# Minibinder design against a Pol polyprotein from Elysia marginata

The target is a retrovirus-related Pol polyprotein from Elysia marginata, possibly just one domain of it.

Target sequence: MSYFDPSKPTDIIVDASPCGLGAILTQKGHVICYGSRALTQVESRYSQTEREMLAVVYGVEKFYMYLYGSKFTVTTDHKPLLGIVNSSKPCSTRFERWRLRLMPYEFNLGYSPGKLS

The site is a group of beta strands and nearby loops, addressed here by a 63-residue helical minibinder.

Starting binder: QNESEITEEQKIQLIELIMELIEKNEPEFAKGLKRLYEYLREDFANMSLEELIQFYEDMLANQ

Predicted starting complex, target first:
Amino acid sequence: MSYFDPSKPTDIIVDASPCGLGAILTQKGHVICYGSRALTQVESRYSQTEREMLAVVYGVEKFYMYLYGSKFTVTTDHKPLLGIVNSSKPCSTRFERWRLRLMPYEFNLGYSPGKLS
Amino acid sequence: QNESEITEEQKIQLIELIMELIEKNEPEFAKGLKRLYEYLREDFANMSLEELIQFYEDMLANQ
Repeated sequence: MSYFDPSKPTDIIVDASPCGLGAILTQKGHVICYGSRALTQVESRYSQTEREMLAVVYGVEKFYMYLYGSKFTVTTDHKPLLGIVNSSKPCSTRFERWRLRLMPYEFNLGYSPGKLS
Repeated sequence: QNESEITEEQKIQLIELIMELIEKNEPEFAKGLKRLYEYLREDFANMSLEELIQFYEDMLANQ
């Protein structure tokens, strides 16, 4: 395959806005695939942290055929997610269900501050 | 008037065509996912003209 190489590190970059979710699949800074969707009416009332976590779920599930069975990195610009994803502390039912959906996958969650350069 | 200048002009035009297709197919990127939208533009700017042509042709084939 000229674009995806299973032998190379795989990254997804996720983001959320008040109206939508998005993700980009990359390897070594080269875009392989990307996607987005609008939030539902219910989802549009979620907190910023909830929307950003939902973006992680969206990106991982969107690109499952590239990601399942290998370790990858998810990058967010929302630092509070690191605590939620890496913590065993109790959290809302919504976050616990999202953690369960992510459980089949192996990844590191990284933080990039949006680099406003 | 060298071939390098012509290639850069062709790249710029092709990147804009690609970004127009992305906005059409993924409107949320332009509405509020500006960080991701600009990430894509930067990545395309680092590609060769040949890579951009292939990417564009693949996009059209997958319409």

All structures and binding effects described here are computed predictions, not measurements. Mutations are always in the binder, and each design is compared with its parent, the best design so far.

At the start, binder Ile22, Glu26, Glu28 and Phe29 lie along target Tyr34 to Ala38. Binder Leu33 sits near target Gly20 and Leu21, while helix 3 runs past target Asp15, Ile24 and Val31.

Design 1. E28P/G32K greatly reduces predicted binding. In helix 2, Pro28 gives up glutamate's packing on target Ser36, Arg37 and Ala38, while Lys32 reaches target Cys19. Lost packing, proline's backbone constraint or crowding where glycine sat could each be responsible.

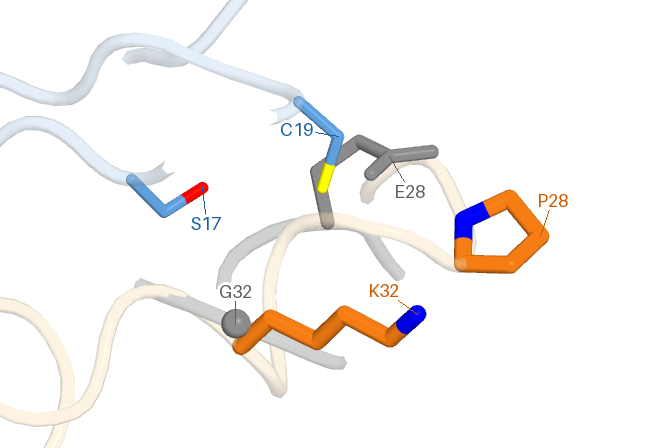
E28P/G32K near target Ser17 and Cys19, with the old binder laid onto the new pose (old side chains gray, new ones orange, target residues blue). Dashes in these pictures mark polar contacts in a single prediction; the discussion ignores those that don't recur across predictions.

Design 2. With D43L/E51Q, predicted binding is improved. In helix 3, Leu43 trades aspartate's hydrogen bond to the target Val31 backbone for packing on Gly29 and Val31. Gln51, in helix 4, only grazes target Tyr3 and His30. Shedding acidic charge beside a greasy patch may help, though neither mutation is tested alone. This design becomes the parent.

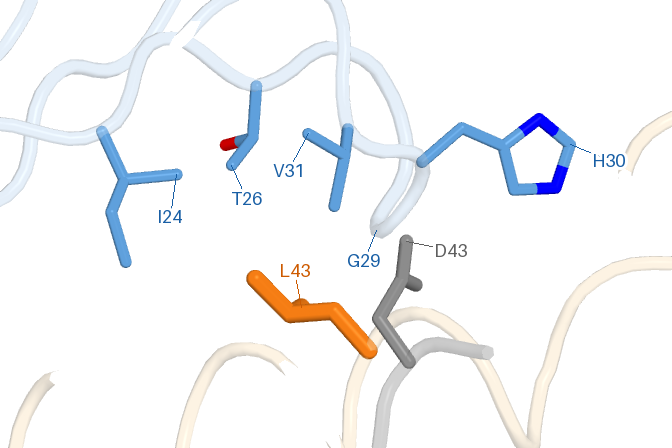
D43L beside target Gly29, His30 and Val31.

Design 3. E26S/E28Q/R35K leaves predicted binding essentially unchanged. The short Ser26 loses the loop's hydrogen bonds to target Ser36, but Gln28 makes one there and still packs on Arg37 and Ala38. Lys35 forms a salt bridge with target Asp77. Gains and losses may cancel, and the parent stays.

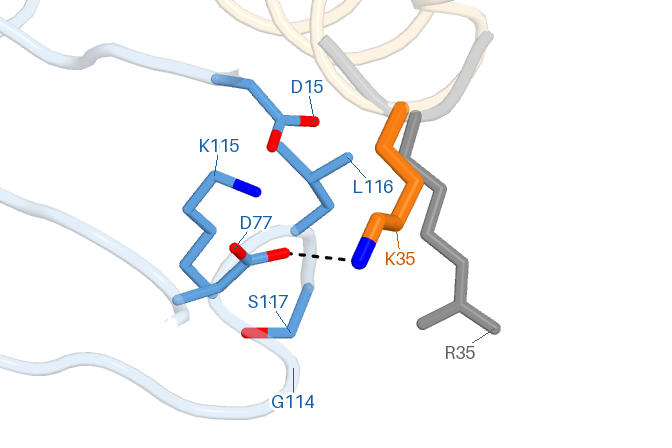
R35K near target Asp15, Asp77 and Leu116.

Design 4. R35T/L40F/L43V, all in helix 3, makes little difference to predicted binding. Thr35 exchanges arginine's contacts with target Leu116 and Ser117 for hydrogen bonds to Asp15 and Asp77. Phe40 adds target Tyr34 to its neighbours, and Val43 keeps Val31. These positions appear to allow some variation in size.

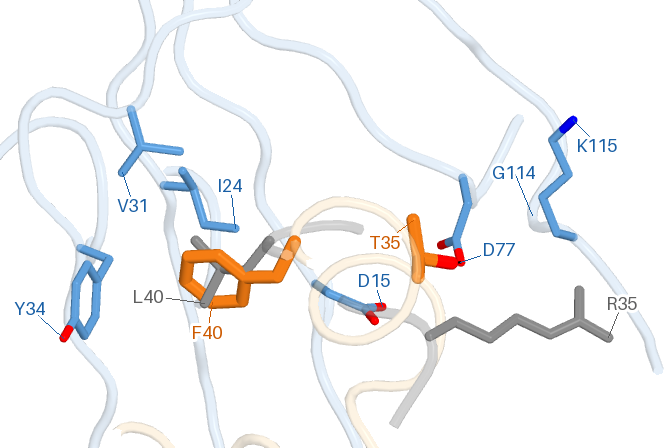
R35T/L40F among target Asp15, Ile24, Val31, Tyr34 and Asp77.

Design 5. The E28D/L33G/Q54I design is predicted to bind far more weakly. Asp28 still reaches target Arg37 and Ala38, and Ile54 still packs on target Tyr3. Gly33, however, loses nearly all of leucine's packing on target Asp15, Ala16, Ser17 and Leu21. That is a plausible cause, and new backbone hydrogen bonds do not compensate.

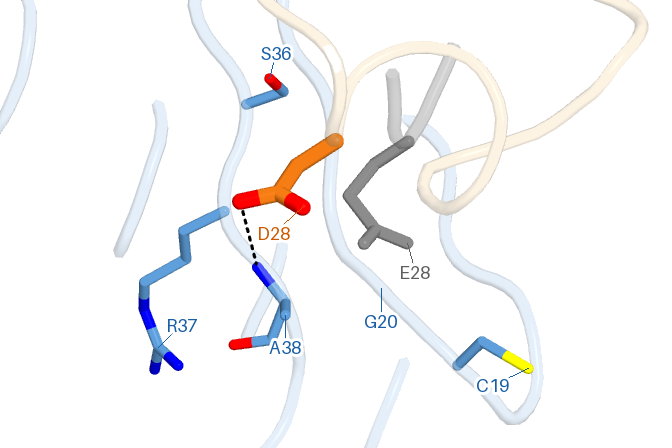
E28D beside target Ser36, Arg37 and Ala38.

Design 6. E28P/L33K/K34E sharply reduces predicted binding. Neither Pro28 nor Lys33 holds a steady contact, and binder Phe29 slips off target Tyr34 and Gly35. Position 34 has no stable partner before or after. A charged side chain probably suits leucine's snug site poorly, although the proline clouds that reading.

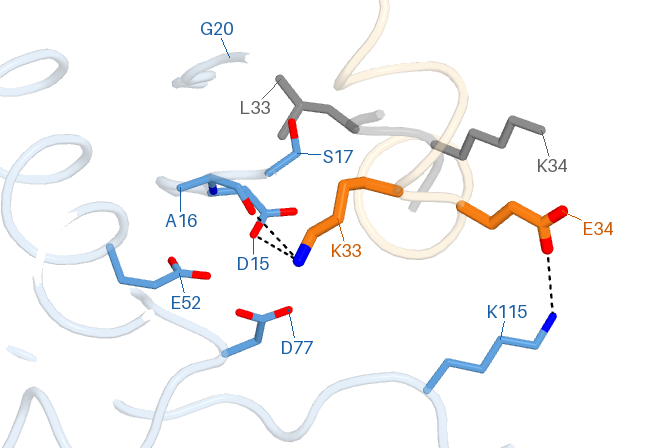
L33K/K34E near target Asp15, Ala16, Ser17 and Gly20.

Design 7. After E26L/E28V/L36W, predicted binding is much reduced. Leu26 cannot make glutamate's side-chain hydrogen bonds to target Ser36, and Val28 loses contact. Trp36 only brushes target Ile13, Asp15 and Ile24, where leucine packed. Binder Phe29 also leaves its strand, suggesting that the binder no longer seats properly.

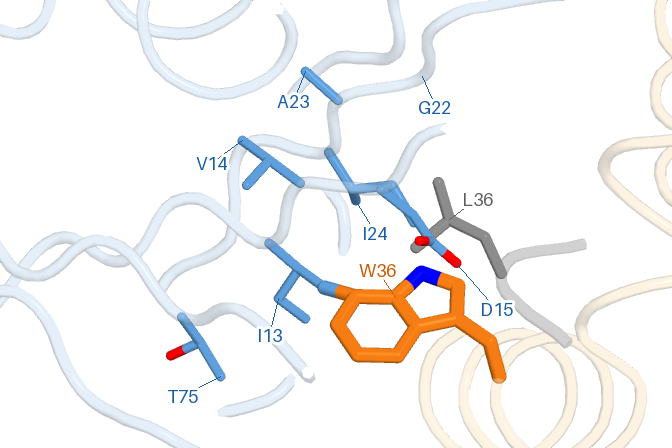
L36W over target Ile13, Asp15, Gly22 and Ile24.

Design 8. E28D/L33F is predicted to bind more weakly. Phe33 covers more than leucine did, adding target Gly20, Gly22 and Ser36. However, Asp28 loses target Arg37 and Ala38, and binder Glu26 loses its hydrogen bonds to Ser36. The ring may displace its neighbours, or aspartate may be too short.

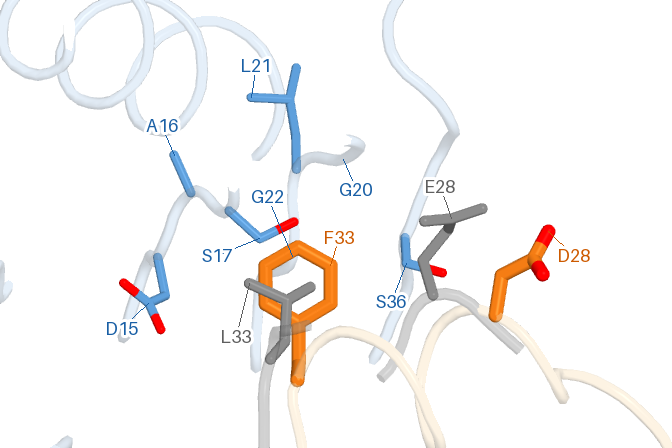
E28D/L33F near target Asp15, Gly20, Leu21 and Ser36.

Design 9. R35N/L36M/L40N brings a large drop in predicted binding. No reliable pose emerges, so new contacts cannot be read. The parent's Leu36 and Leu40 both pack on target Ile24, and a flexible methionine with a polar asparagine may cover that hydrophobic surface poorly.

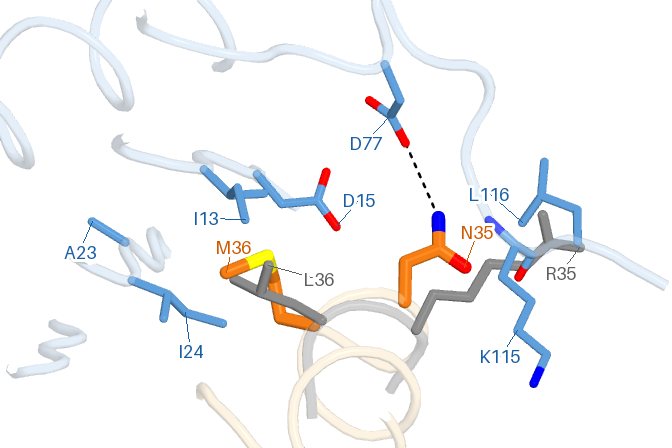
R35N/L36M near target Ile13, Asp15, Ile24 and Leu116.

Design 10. With R35M/L43K/D58G, predicted binding is about the same. Met35 moves from target Leu116 and Ser117 to Asp15 and Asp77. Lys43 keeps target Gly29 but loses Val31, and Gly58 drops a faint contact with the target's N-terminus. Position 35 seems not to require a positive charge.

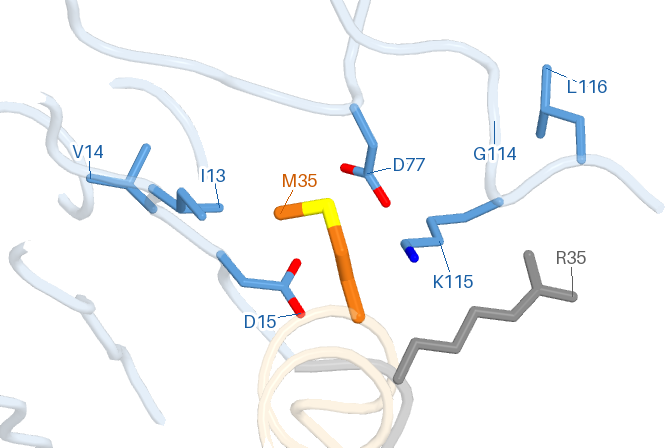
R35M near target Asp15, Asp77 and Leu116.

Design 11. L36F/D58R reduces predicted binding. Phe36 retains leucine's partners and adds target Val14, Ala23 and Leu116. Arg58, in helix 4, packs on target Tyr3 and hydrogen-bonds to the Ile32 backbone. Both gain contacts, so these do not explain the result.

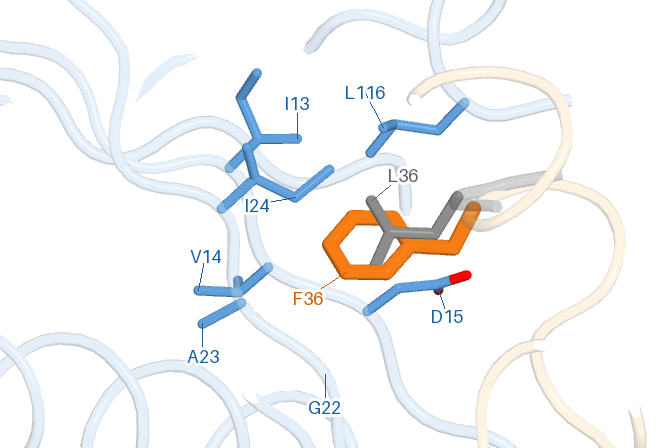
L36F over target Ile13, Asp15, Gly22, Ile24 and Leu116.

Design 12. The I22F/F29T/L33A design is predicted to bind much more weakly, and its placement is uncertain. Thr29 and Ala33 shrink side chains that covered target Tyr34 to Ser36 and the area around Leu21. Phe22 adds bulk where helix 1 met target Tyr34. Lost hydrophobic cover is a likely contributor.

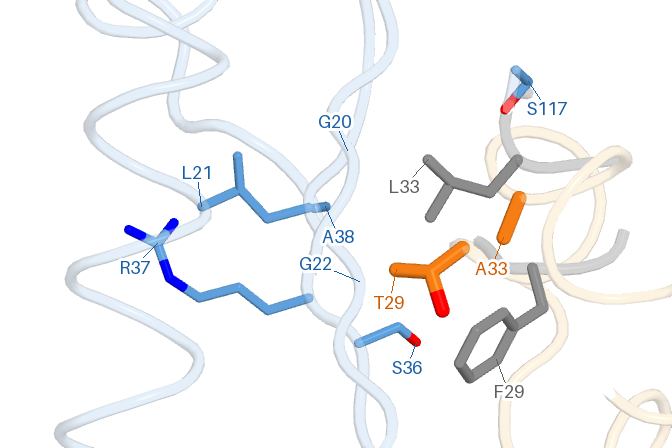
F29T/L33A laid onto the parent's pose, near target Gly20, Leu21, Gly22 and Ser36.

Design 13. For G32N/L33H/L36V, predicted binding is reduced. Asn32 makes a backbone hydrogen bond to target Ser17, and His33 bonds to target Asp15 and the Leu21 backbone. The shorter Val36 loses target Ile13 and Gly22 while gaining Leu116. The new polar contacts may not repay the cost of burying polar groups and loosening the packing.

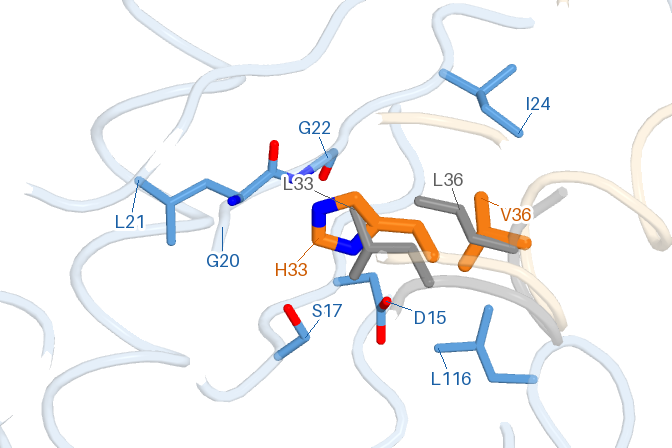
L33H/L36V near target Asp15, Leu21, Gly22 and Ile24.

Design 14. L43H/M47Q has no clear effect on predicted binding. His43 packs on target His30 and Val31, the pair that Gln47 releases in the loop after helix 3. With valine and lysine also tolerated in earlier designs, position 43 looks permissive.

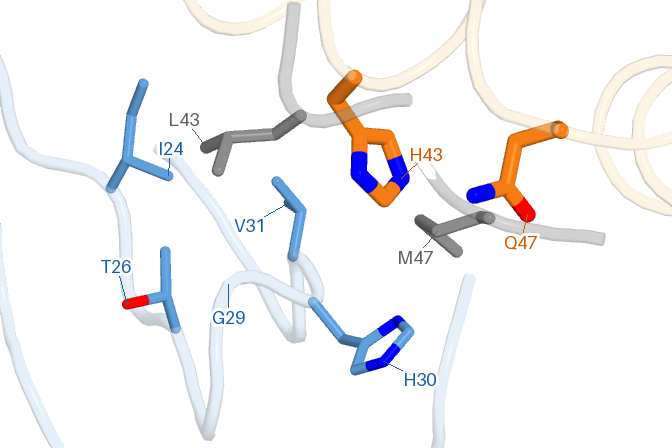
L43H/M47Q beside target Gly29, His30 and Val31.

Design 15. E26D/L33V/D58F is predicted to bind more tightly. Asp26 hydrogen-bonds to target Tyr34 in place of Ser36. Val33 shifts from target Asp15, Ala16 and Ser17 to Gly20, Leu21 and Gly22, and Phe58 packs on target Ser2. Binder Gly32 gains a backbone hydrogen bond to target Ser17, though Glu28 loses Arg37 and Ala38. Compact valine may let the binder settle closer, but its share is not isolated. This is the new parent.

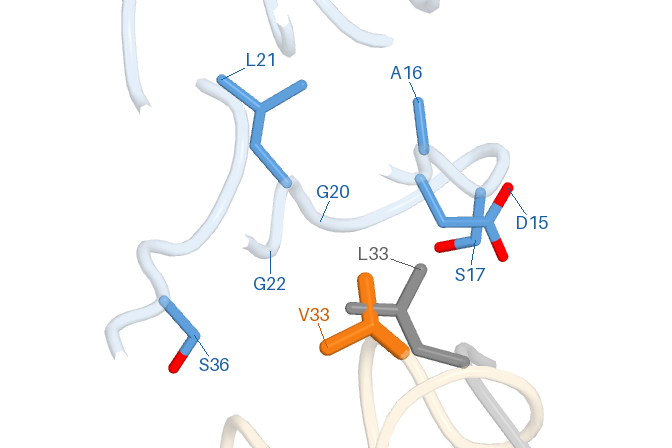
L33V over target Gly20, Leu21 and Gly22.

Design 16. G32E/Q51I greatly reduces predicted binding, leaving no dependable pose. Glu32 adds a charged side chain where glycine bonded to target Ser17, and Ile51 cannot keep glutamine's hydrogen bond to target His30. Every replacement of Gly32 so far belongs to a design predicted to be weaker, which suggests limited room there.

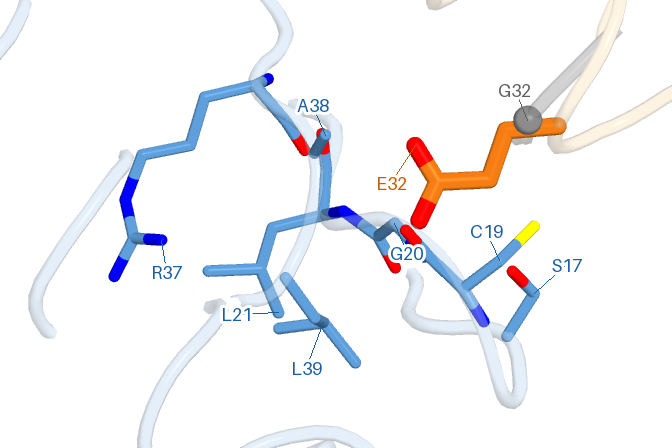
G32E laid onto the parent's pose, near target Ser17, Cys19 and Gly20.

Design 17. Predicted binding for R35K/F58T is roughly unchanged. Lys35 keeps the salt bridge to target Asp77 and the packing on Leu116, but loses the bridge to Asp15. Thr58 lets go of target Ser2. This suggests that Phe58 was not the main source of the gain in design 15.

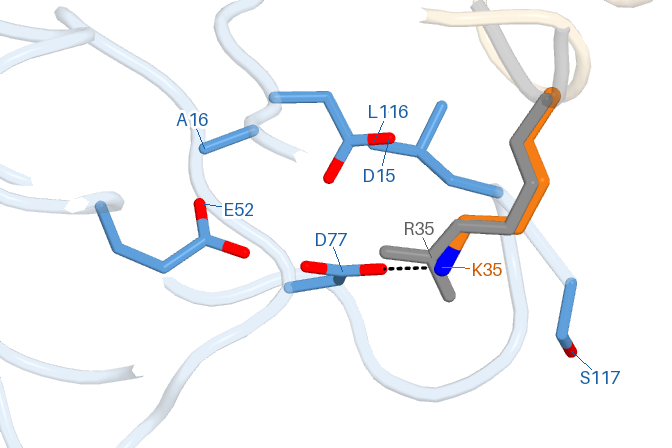
R35K near target Asp15, Asp77 and Leu116.

Design 18. I22Y/L36H/F55M is predicted to bind far more weakly, and the complex cannot be modelled with confidence. His36 puts a polar ring where leucine covered target Gly22, Ala23 and Ile24. Tyr22 and Met55 replace residues that packed on target Tyr34 and Val31, respectively. The changes could disturb either the interface or the binder's fold.

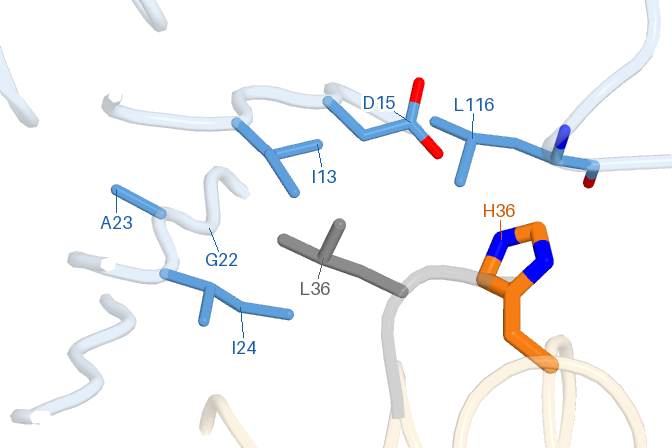
L36H laid onto the parent's pose, near target Asp15, Gly22 and Ile24.

Design 19. F29M/Y39L/E42K improves predicted binding. Met29 keeps target Tyr34 and Ser36, adding Gly35 and a backbone hydrogen bond to Ser36. Leu39 keeps target Ile13 and Leu116 and exchanges Lys115 for Ile24, while position 42 still has no steady contact. Binder Glu28 regains target Arg37 and Ala38. Aliphatic side chains may follow the strands better than the rings did, though no single mutation can be credited. All three are kept.

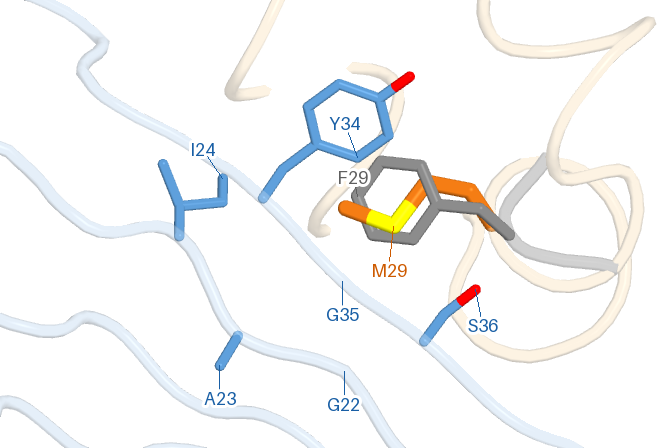
F29M against target Tyr34, Gly35 and Ser36.

Design 19 is the best overall. It carries E26D/F29M/L33V/Y39L/E42K/D43L/E51Q/D58F, has a confidently modelled interface, and is predicted to bind far more tightly than the starting binder.

Final binder: QNESEITEEQKIQLIELIMELIEKNDPEMAKGVKRLYELLRKLFANMSLEQLIQFYEFMLANQ

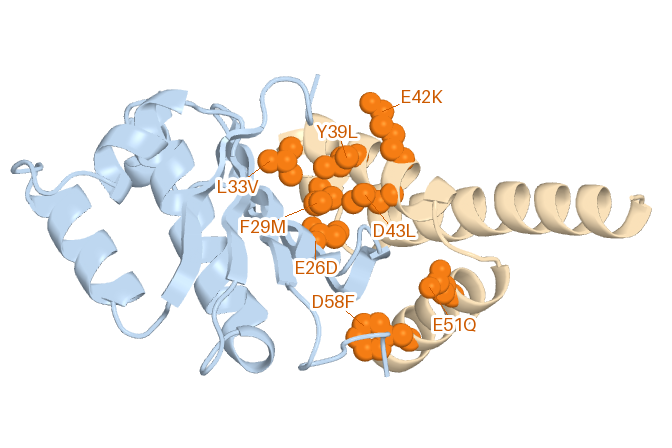
The final complex, with the target pale blue, the binder pale orange and side chains that differ from the start as orange spheres.

For this target, the predictions favor medium-sized hydrophobic side chains laid across the strands. Binder Met29 covers target Tyr34 to Ser36, and Val33 covers Leu21 and Gly22. Leu36, Leu39 and Leu40 gather around target Ile24, while Ile22 and Phe55 flank target Tyr34. Leucine at 36 and glycine at 32 look worth keeping, since every design replacing either is predicted to bind more weakly, though always alongside other mutations.

Around this core, the predictions favor an acidic residue at 26 to hydrogen-bond near target Ser36, glutamate or glutamine at 28 beside target Arg37 and Ala38, and glutamine at 51 by target His30. Arginine or lysine at 35 pairs with target Asp77, but that position, like 43 and 58, accepts varied side chains.

Likely things to avoid are proline, valine or aspartate at 28, aromatic rings at 22, 33 or 36, and polar or very small residues at 33. Extra contacts alone do not ensure tighter predicted binding, and a close fit to the strands appears to matter more.